Biochemist: The target is a bacterial phosphoribosyl-ATP pyrophosphohydrolase: MTYSEKLEGTKINYPFDEWYEAYNSGLDQYTDENCDRAKIILDNLIEKLISLEETAPEEEKIGLFEEAVELLNILNEENDGSLIETSESKHLYALFDQIAIAAGLNPEKYGEGKGIASEWSEW

The starting binder is a nanobody: QLQLVESGGGLVQAGGSLRLSCTASGSTFFMGWFRQGPGKEREFVASIFSIGDSTYYVDSVKGRFTISRDNAKNTLYLQMNSLKSEDTAVYYCAAKLPGGRAEDRHWGKGTRVTVSS

Modelled complex:
């Protein structure tokens, strides 16, 4: 698989269909706007990693992860921490690690084994 | 430590424009604008990141507000066009160094924007 194909393939592990459905189950924080913003954050991370190319310096790739996590921090703060609680954070940590592996990074080098996103997450 | 100084607030008629500035005392990874309207909680408005100059906006300001920065001056700008009464707020500049947690966000003192009808 090419670099781009590995990165695009990680989208199969997106949680956002579950988030959109959660609104219909009475969880009012999962509005279309909130779900769209979260999905766009992850889509942009993948797109930017592809645009940097596989051989880009590790520091530049890591900066893109920090950017995505900080945007999720902001989104979660706007919703009083209700979008990303324990279940959601475990899913997102795993997803970020899968993206890191697809990007050619070793997620064990970051987050002290808790996942690369845990370096910066507030969730 | 990192210091932030905002300017450019004032009174403006609805439909008008205003440009906010925020000067940081050093380089930053993240810079952004938040605002707090009367009786409301502080909300995100727009952000810009050092890598690729990526910009993000809350939906209510898309197409009307433009965030930008001048890296040589460590200065963040917010161009606000087509202003509405709902944009009335104290606008706060925020910034982070790389690797910080959300609680490590640095804040300016704020600049008041009043949009009259």
């Amino acid at each position: 698989m090419t670099y781009s194909e590995k990165l695009e393939g990680t989208k199969i592990n997106y949680p956002f269909d579950e988030w959109y459905e959660a609104y219909n189950s009475g969880l009012d924080q999962y509005t279309d706007e909130n779900c769209d913003r979260a999905k766009i954050i992850l889509d942009n991370l993948i797109e930017k990693l592809i645009s940097l190319e596989e051989t880009a310096p590790e520091e530049e790739k890591i900066g893109l992860f920090e950017e995505a996590v900080e945007l999720l921090n902001i989104l979660n703060e706007e919703n009083d921490g209700s979008l990303i609680e324990t279940s959601e954070s475990k899913h997102l940590y795993a997803l970020f690690d899968q993206i890191a592996i697809a990007a050619g990074l070793n997620p064990e080098k970051y987050g002290e084994g808790k996942g690369i996103a845990s370096e910066w997450s507030e969730w | 430590q990192l210091q932030l100084v905002e300017s450019g607030g004032g009174l403006v008629q609805a439909g008008g424009s205003l440009r906010l500035s925020c000067t940081a005392s050093g380089s930053t990874f993240f810079m952004g604008w938040f605002r707090q309207g009367p009786g409301k909680e502080r909300e995100f408005v727009a952000s810009i990141f050092s890598i690729g100059d990526s910009t993000y906006y809350v939906d209510s300001v898309k197409g009307r507000f433009t965030i930008s920065r001048d890296n040589a001056k460590n200065t963040l700008y917010l161009q606000m066009n087509s202003l509405k009464s709902e944009d009335t707020a104290v606008y706060y500049c925020a910034a982070k160094l790389p690797g910080g947690r959300a609680e490590d966000r640095h804040w300016g003192k704020g600049t008041r924007v009043t949009v009259s009808s």

How does it sit on the target?

Structural biologist: All structures and binding outcomes here are computed, not measured. Numbering runs sequentially along each chain, with no antibody scheme.

The nanobody lies across an acidic, mostly helical surface. Its F29 and F49 rest around target E67, while its F30, F34 and F44 gather at target I74. Binder S54 and Y56 hydrogen-bond to target K48 and E67. Binder K96 forms a salt bridge with target E70, and binder R105 with both E70 and E77.

Biochemist: Would the binder substitution F29T hurt its grip?

Structural biologist: Yes, it is predicted to weaken binding. F29 lies against target E66 and E67, and with threonine the binder cannot be placed reliably. A short side chain may fail to reach that helix.

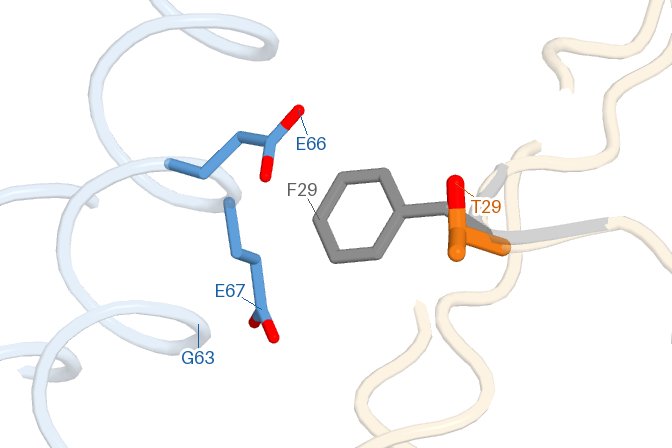
F29T laid onto the parent's pose, with the old side chain gray, the new one orange, and target G63, E66 and E67 blue. Only one of the repeated predictions is pictured each time, with dashes for its possible hydrogen bonds; the description keeps to bonds found in a majority of the models.

Biochemist: Is P98R deleterious to binding?

Structural biologist: No, it is predicted to be advantageous, and this design becomes the parent. Proline only grazes target E66. Arginine lies along it, forms a salt bridge with it and hydrogen-bonds to the backbone of target E59. Its reach and positive charge probably suit this acidic patch.

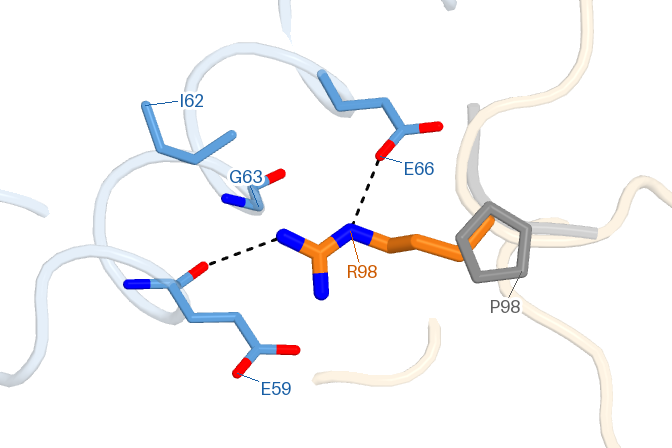
P98R beside target E59, I62, G63 and E66.

Biochemist: Does F49Y improve binding, or is it a liability?

Structural biologist: It's a predicted liability. The ring keeps target E67 and E70 but loses L71. Binder F29 also loses target E67, and binder R98 fits less closely against target E66. The added hydroxyl may nudge the interface out of position.

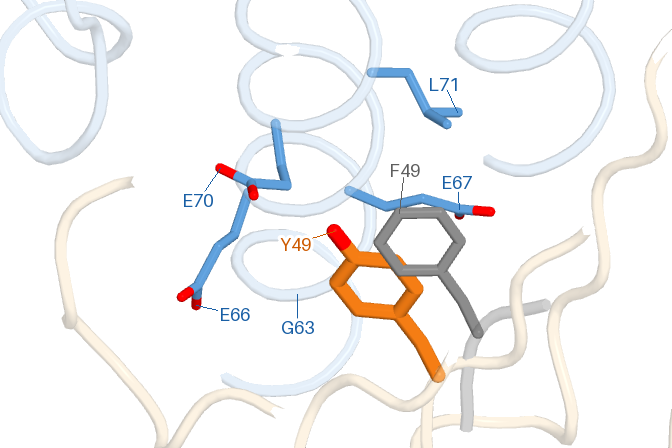
F49Y beside target E66, E67, E70 and L71.

Biochemist: Does I51P leave affinity intact?

Structural biologist: Predicted affinity actually rises sharply, so we carry it forward. Isoleucine touches target L64 in the parent, whereas proline has no lasting partner, so contacts don't explain the gain. Proline restricts the backbone and might hold the loop in a favorable shape.

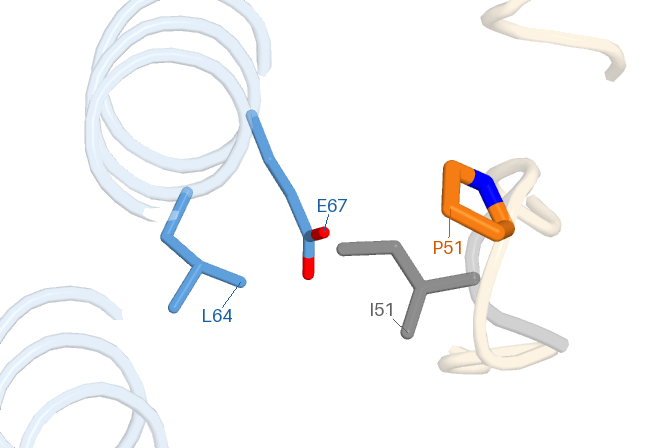
I51P near target L64 and E67.

Biochemist: Would G52L hurt the binder's grip?

Structural biologist: No, it is expected to improve it, making this the new parent. Glycine has no consistent contact, but leucine reaches the target's own L52, plausibly burying nonpolar surface. Binder S54 also settles against target K48, while binder Y56 loses its hydrogen bond to target E67. Binder D59 moves clear of target E33, which may ease repulsion.

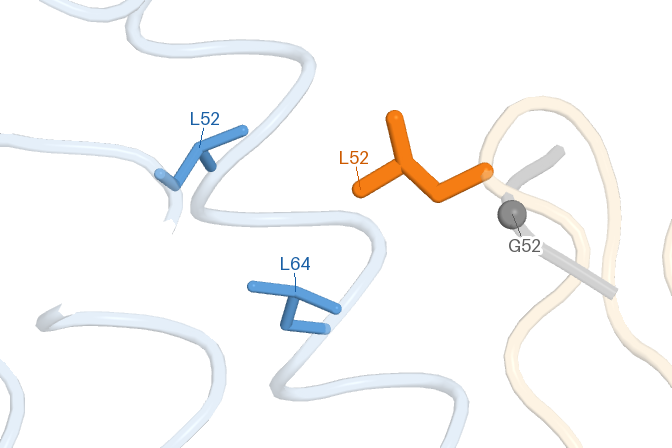
Binder G52L beside target L52 and L64.

Biochemist: Is F29R deleterious?

Structural biologist: No, it is modelled as advantageous and joins the parent. Arginine gives up the ring's contact with target E67 but stays against E66 and adds a salt bridge there, as binder R98 loses its own. Elsewhere, binder F49 trades target L71 for E66, binder L52 reaches target E60, and target K48 gains a backbone hydrogen bond with binder T55 while fitting less snugly against binder S54. Given the threonine result, length probably matters here alongside charge.

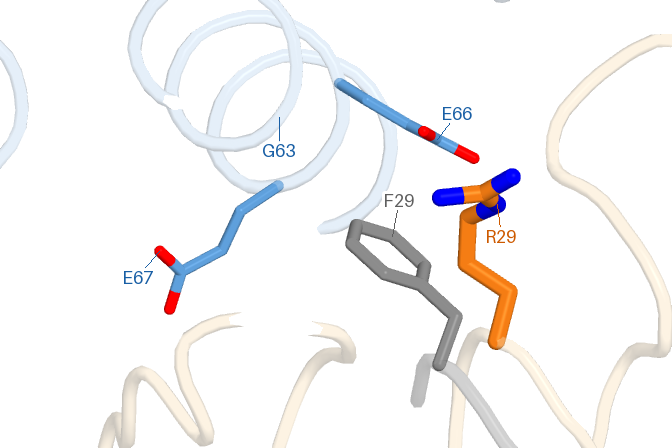
F29R beside target G63, E66 and E67.

Biochemist: Does R105A improve binding, or is it a liability?

Structural biologist: It's a severe liability in the predictions. Alanine cannot make arginine's salt bridges to target E70 and E77, and no dependable binding arrangement emerges. It removes both charge and reach, so either could be responsible.

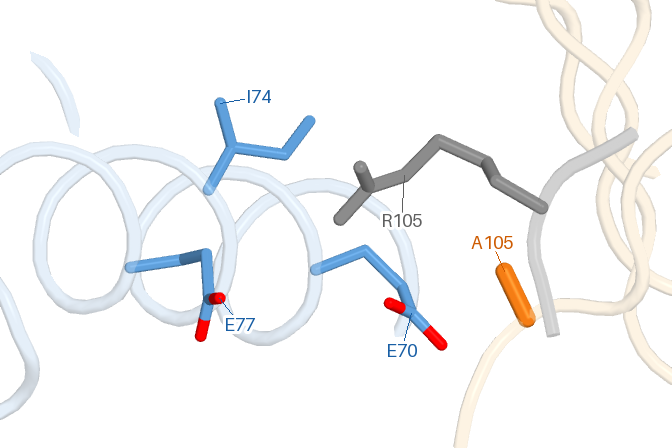
R105A near target E70, I74 and E77.

Biochemist: Does R105M leave affinity intact?

Structural biologist: Yes, computed affinity is about the same, and the parent stays. Both salt bridges go and methionine only brushes target E70, while binder F30 gains contact with that glutamate. The charge therefore seems dispensable when a long, flexible side chain stands in.

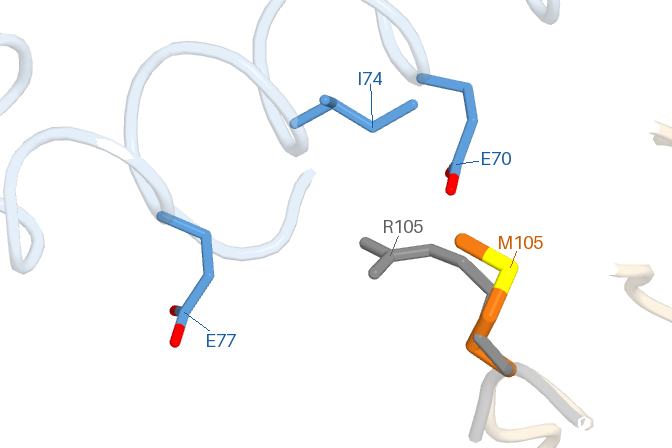
R105M near target E70, I74 and E77.

Biochemist: Would S54K hurt the grip?

Structural biologist: Yes, it is predicted to weaken it greatly. Serine hydrogen-bonds to target K48 and E67, and the lysine design has no trustworthy placement. Lysine probably crowds this spot and repels target K48, despite the acidic surroundings.

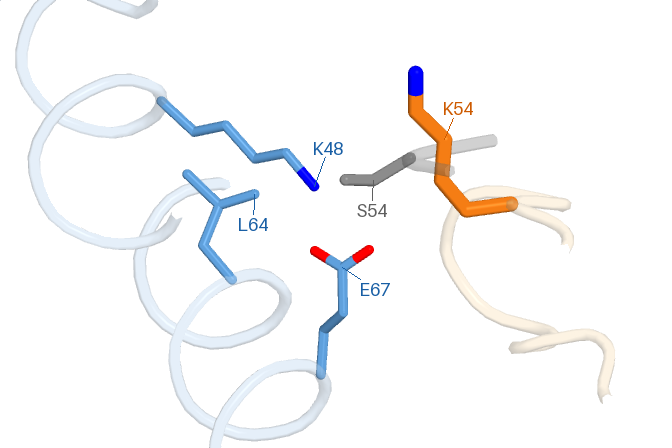
S54K near target K48, L64 and E67.

Biochemist: Is R105L deleterious?

Structural biologist: Yes, it is predicted to be deleterious. The salt bridges to target E70 and E77 vanish, and leucine finds no stable contact. A new hydrogen bond from binder R101 to the backbone of target S118 doesn't compensate. Branched leucine may adapt to this surface less readily than methionine or arginine.

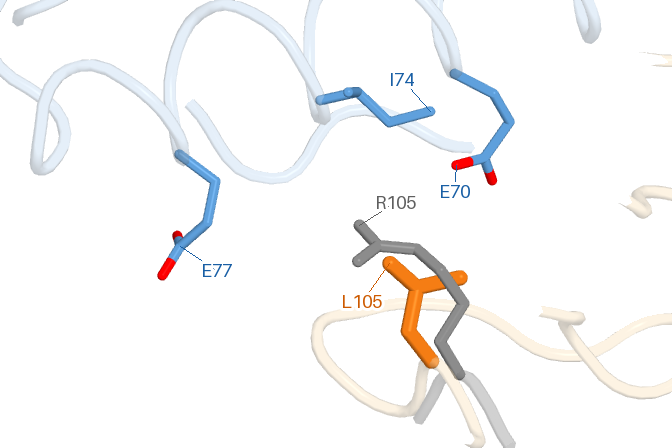
R105L near target E70, I74 and E77.

Biochemist: Does Y56V improve binding, or is it a liability?

Structural biologist: It's a major predicted liability. In the parent, tyrosine spans target I41 and L71. Valine reaches only L71, though binder R105 gains contact with target I74. The large ring seems necessary to cover this hydrophobic patch.

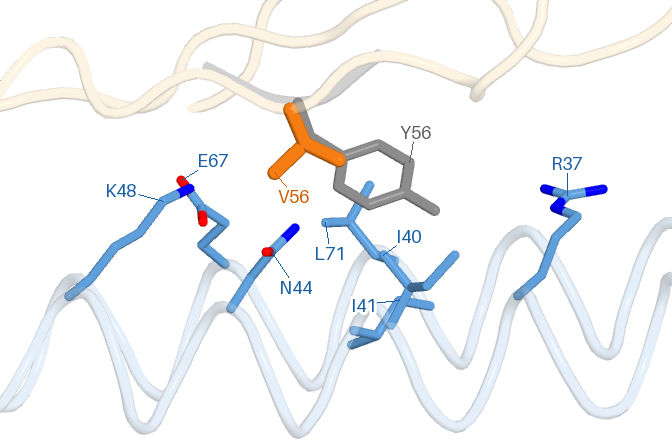
Y56V with target residues including I41, K48, E67 and L71.

Biochemist: Does Y56R leave affinity intact?

Structural biologist: No, predicted affinity drops steeply. With the ring over target I41 and L71 gone, the binder's position becomes uncertain. Length alone apparently isn't enough, and a charged group is a poor match for those nonpolar residues.

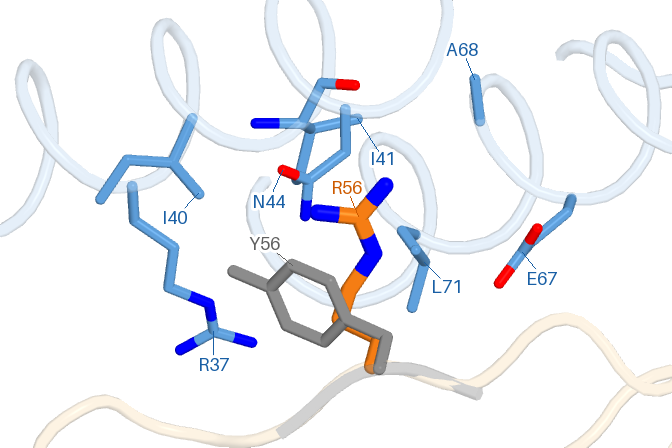
Y56R laid onto the parent's pose, with target residues including R37, I41, E67 and L71.

Biochemist: Would R101A hurt the grip?

Structural biologist: No, binding is expected to hold steady, so the parent is unchanged. Arginine hydrogen-bonds to the backbone of target S121 and leans on E122, while alanine merely skims target W120, S121 and E122. Those arginine contacts seem to contribute little.

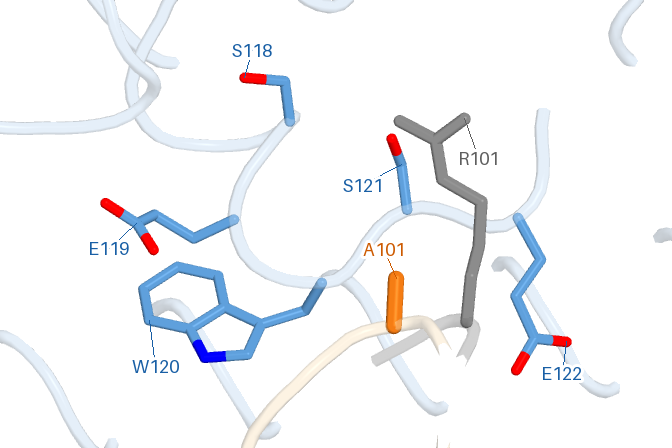
R101A near target S118 through E122.

Biochemist: Is R101N deleterious?

Structural biologist: No, it is neutral in the predictions and isn't carried forward. Arginine's contacts give way to a hydrogen bond between the asparagine's backbone and that of target E119, and binder F30 meets target E70. This again suggests a tolerant position.

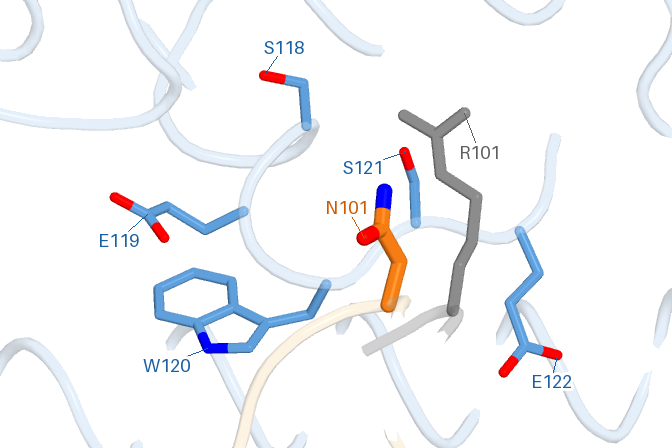
R101N near target S118 through E122.

Biochemist: Does F49D improve binding, or is it a liability?

Structural biologist: It's a large liability as modelled. Phenylalanine covers target E66, E67 and E70, and aspartate leaves the binder without a reliable fit. It probably both removes a broad contact surface and repels those glutamates.

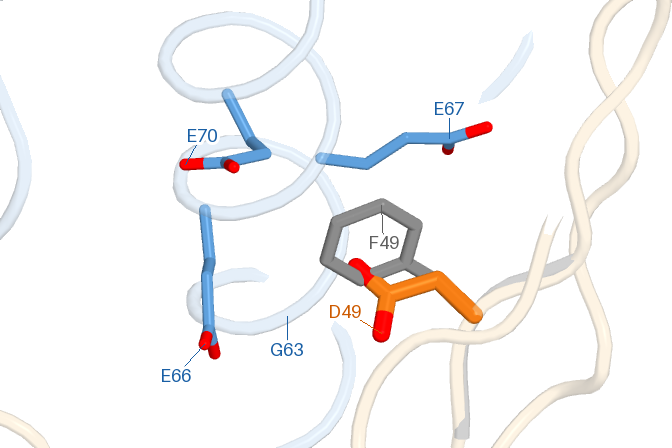
F49D laid onto the parent's pose, near target G63, E66, E67 and E70.

Biochemist: Does G99V leave affinity intact?

Structural biologist: Yes, predicted affinity is essentially intact, and the parent stands. Glycine's backbone hydrogen bond to target E66 disappears and valine has no regular partner, while binder F30 picks up target E70. The lost bond may be minor, or offset by that contact.

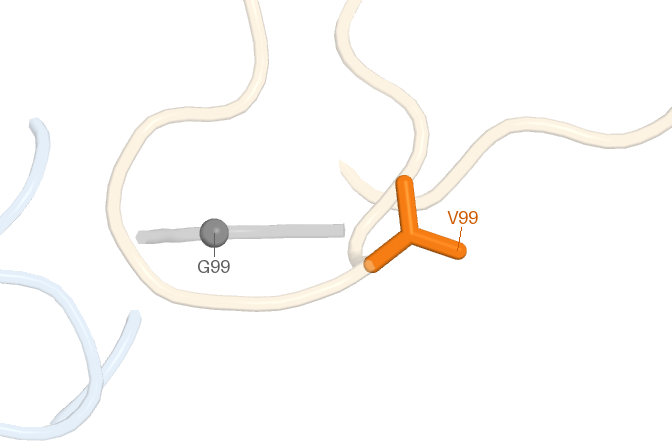
G99V, with the parent laid onto the new pose and no target residue close enough to draw.

Biochemist: Which design is best overall?

Structural biologist: F29R+I51P+G52L+P98R, which has a confidently modelled interface and is predicted to bind far better than the start: QLQLVESGGGLVQAGGSLRLSCTASGSTRFMGWFRQGPGKEREFVASIFSPLDSTYYVDSVKGRFTISRDNAKNTLYLQMNSLKSEDTAVYYCAAKLRGGRAEDRHWGKGTRVTVSS

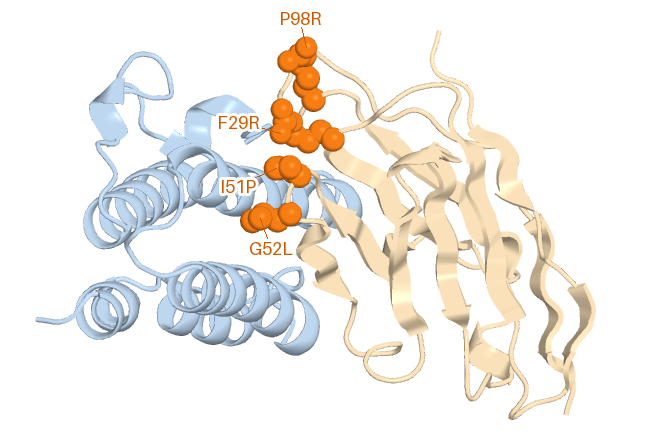
The whole final complex, with the target pale blue, the binder pale orange and the side chains of F29R+I51P+G52L+P98R as orange spheres.

Biochemist: What does this target want from a binder?

Structural biologist: The predictions favor long, positive side chains near target E66. Arginine helps at binder positions 29 and 98, although only R29 keeps that salt bridge in the best design. They also favor proline at binder 51 and leucine at 52, the latter facing target L52 and L64.

The core appears to rest on the binder's F49 ring across the glutamates, its small, polar S54 at target K48 and E67, and its aromatic Y56 over target I41 and L71. Binder F30, F34, F44 and K96 also make contact, but their importance is untested. Binder 105 does best with long, flexible arginine or methionine, while 99 and 101 tolerate the substitutions tried.

On the binder, the predictions argue against threonine at 29, a hydroxyl or negative charge at 49, lysine at 54, losing the ring at 56, and alanine or leucine at 105. Even on this acidic surface, they favor positive charge only where the immediate neighbors suit it.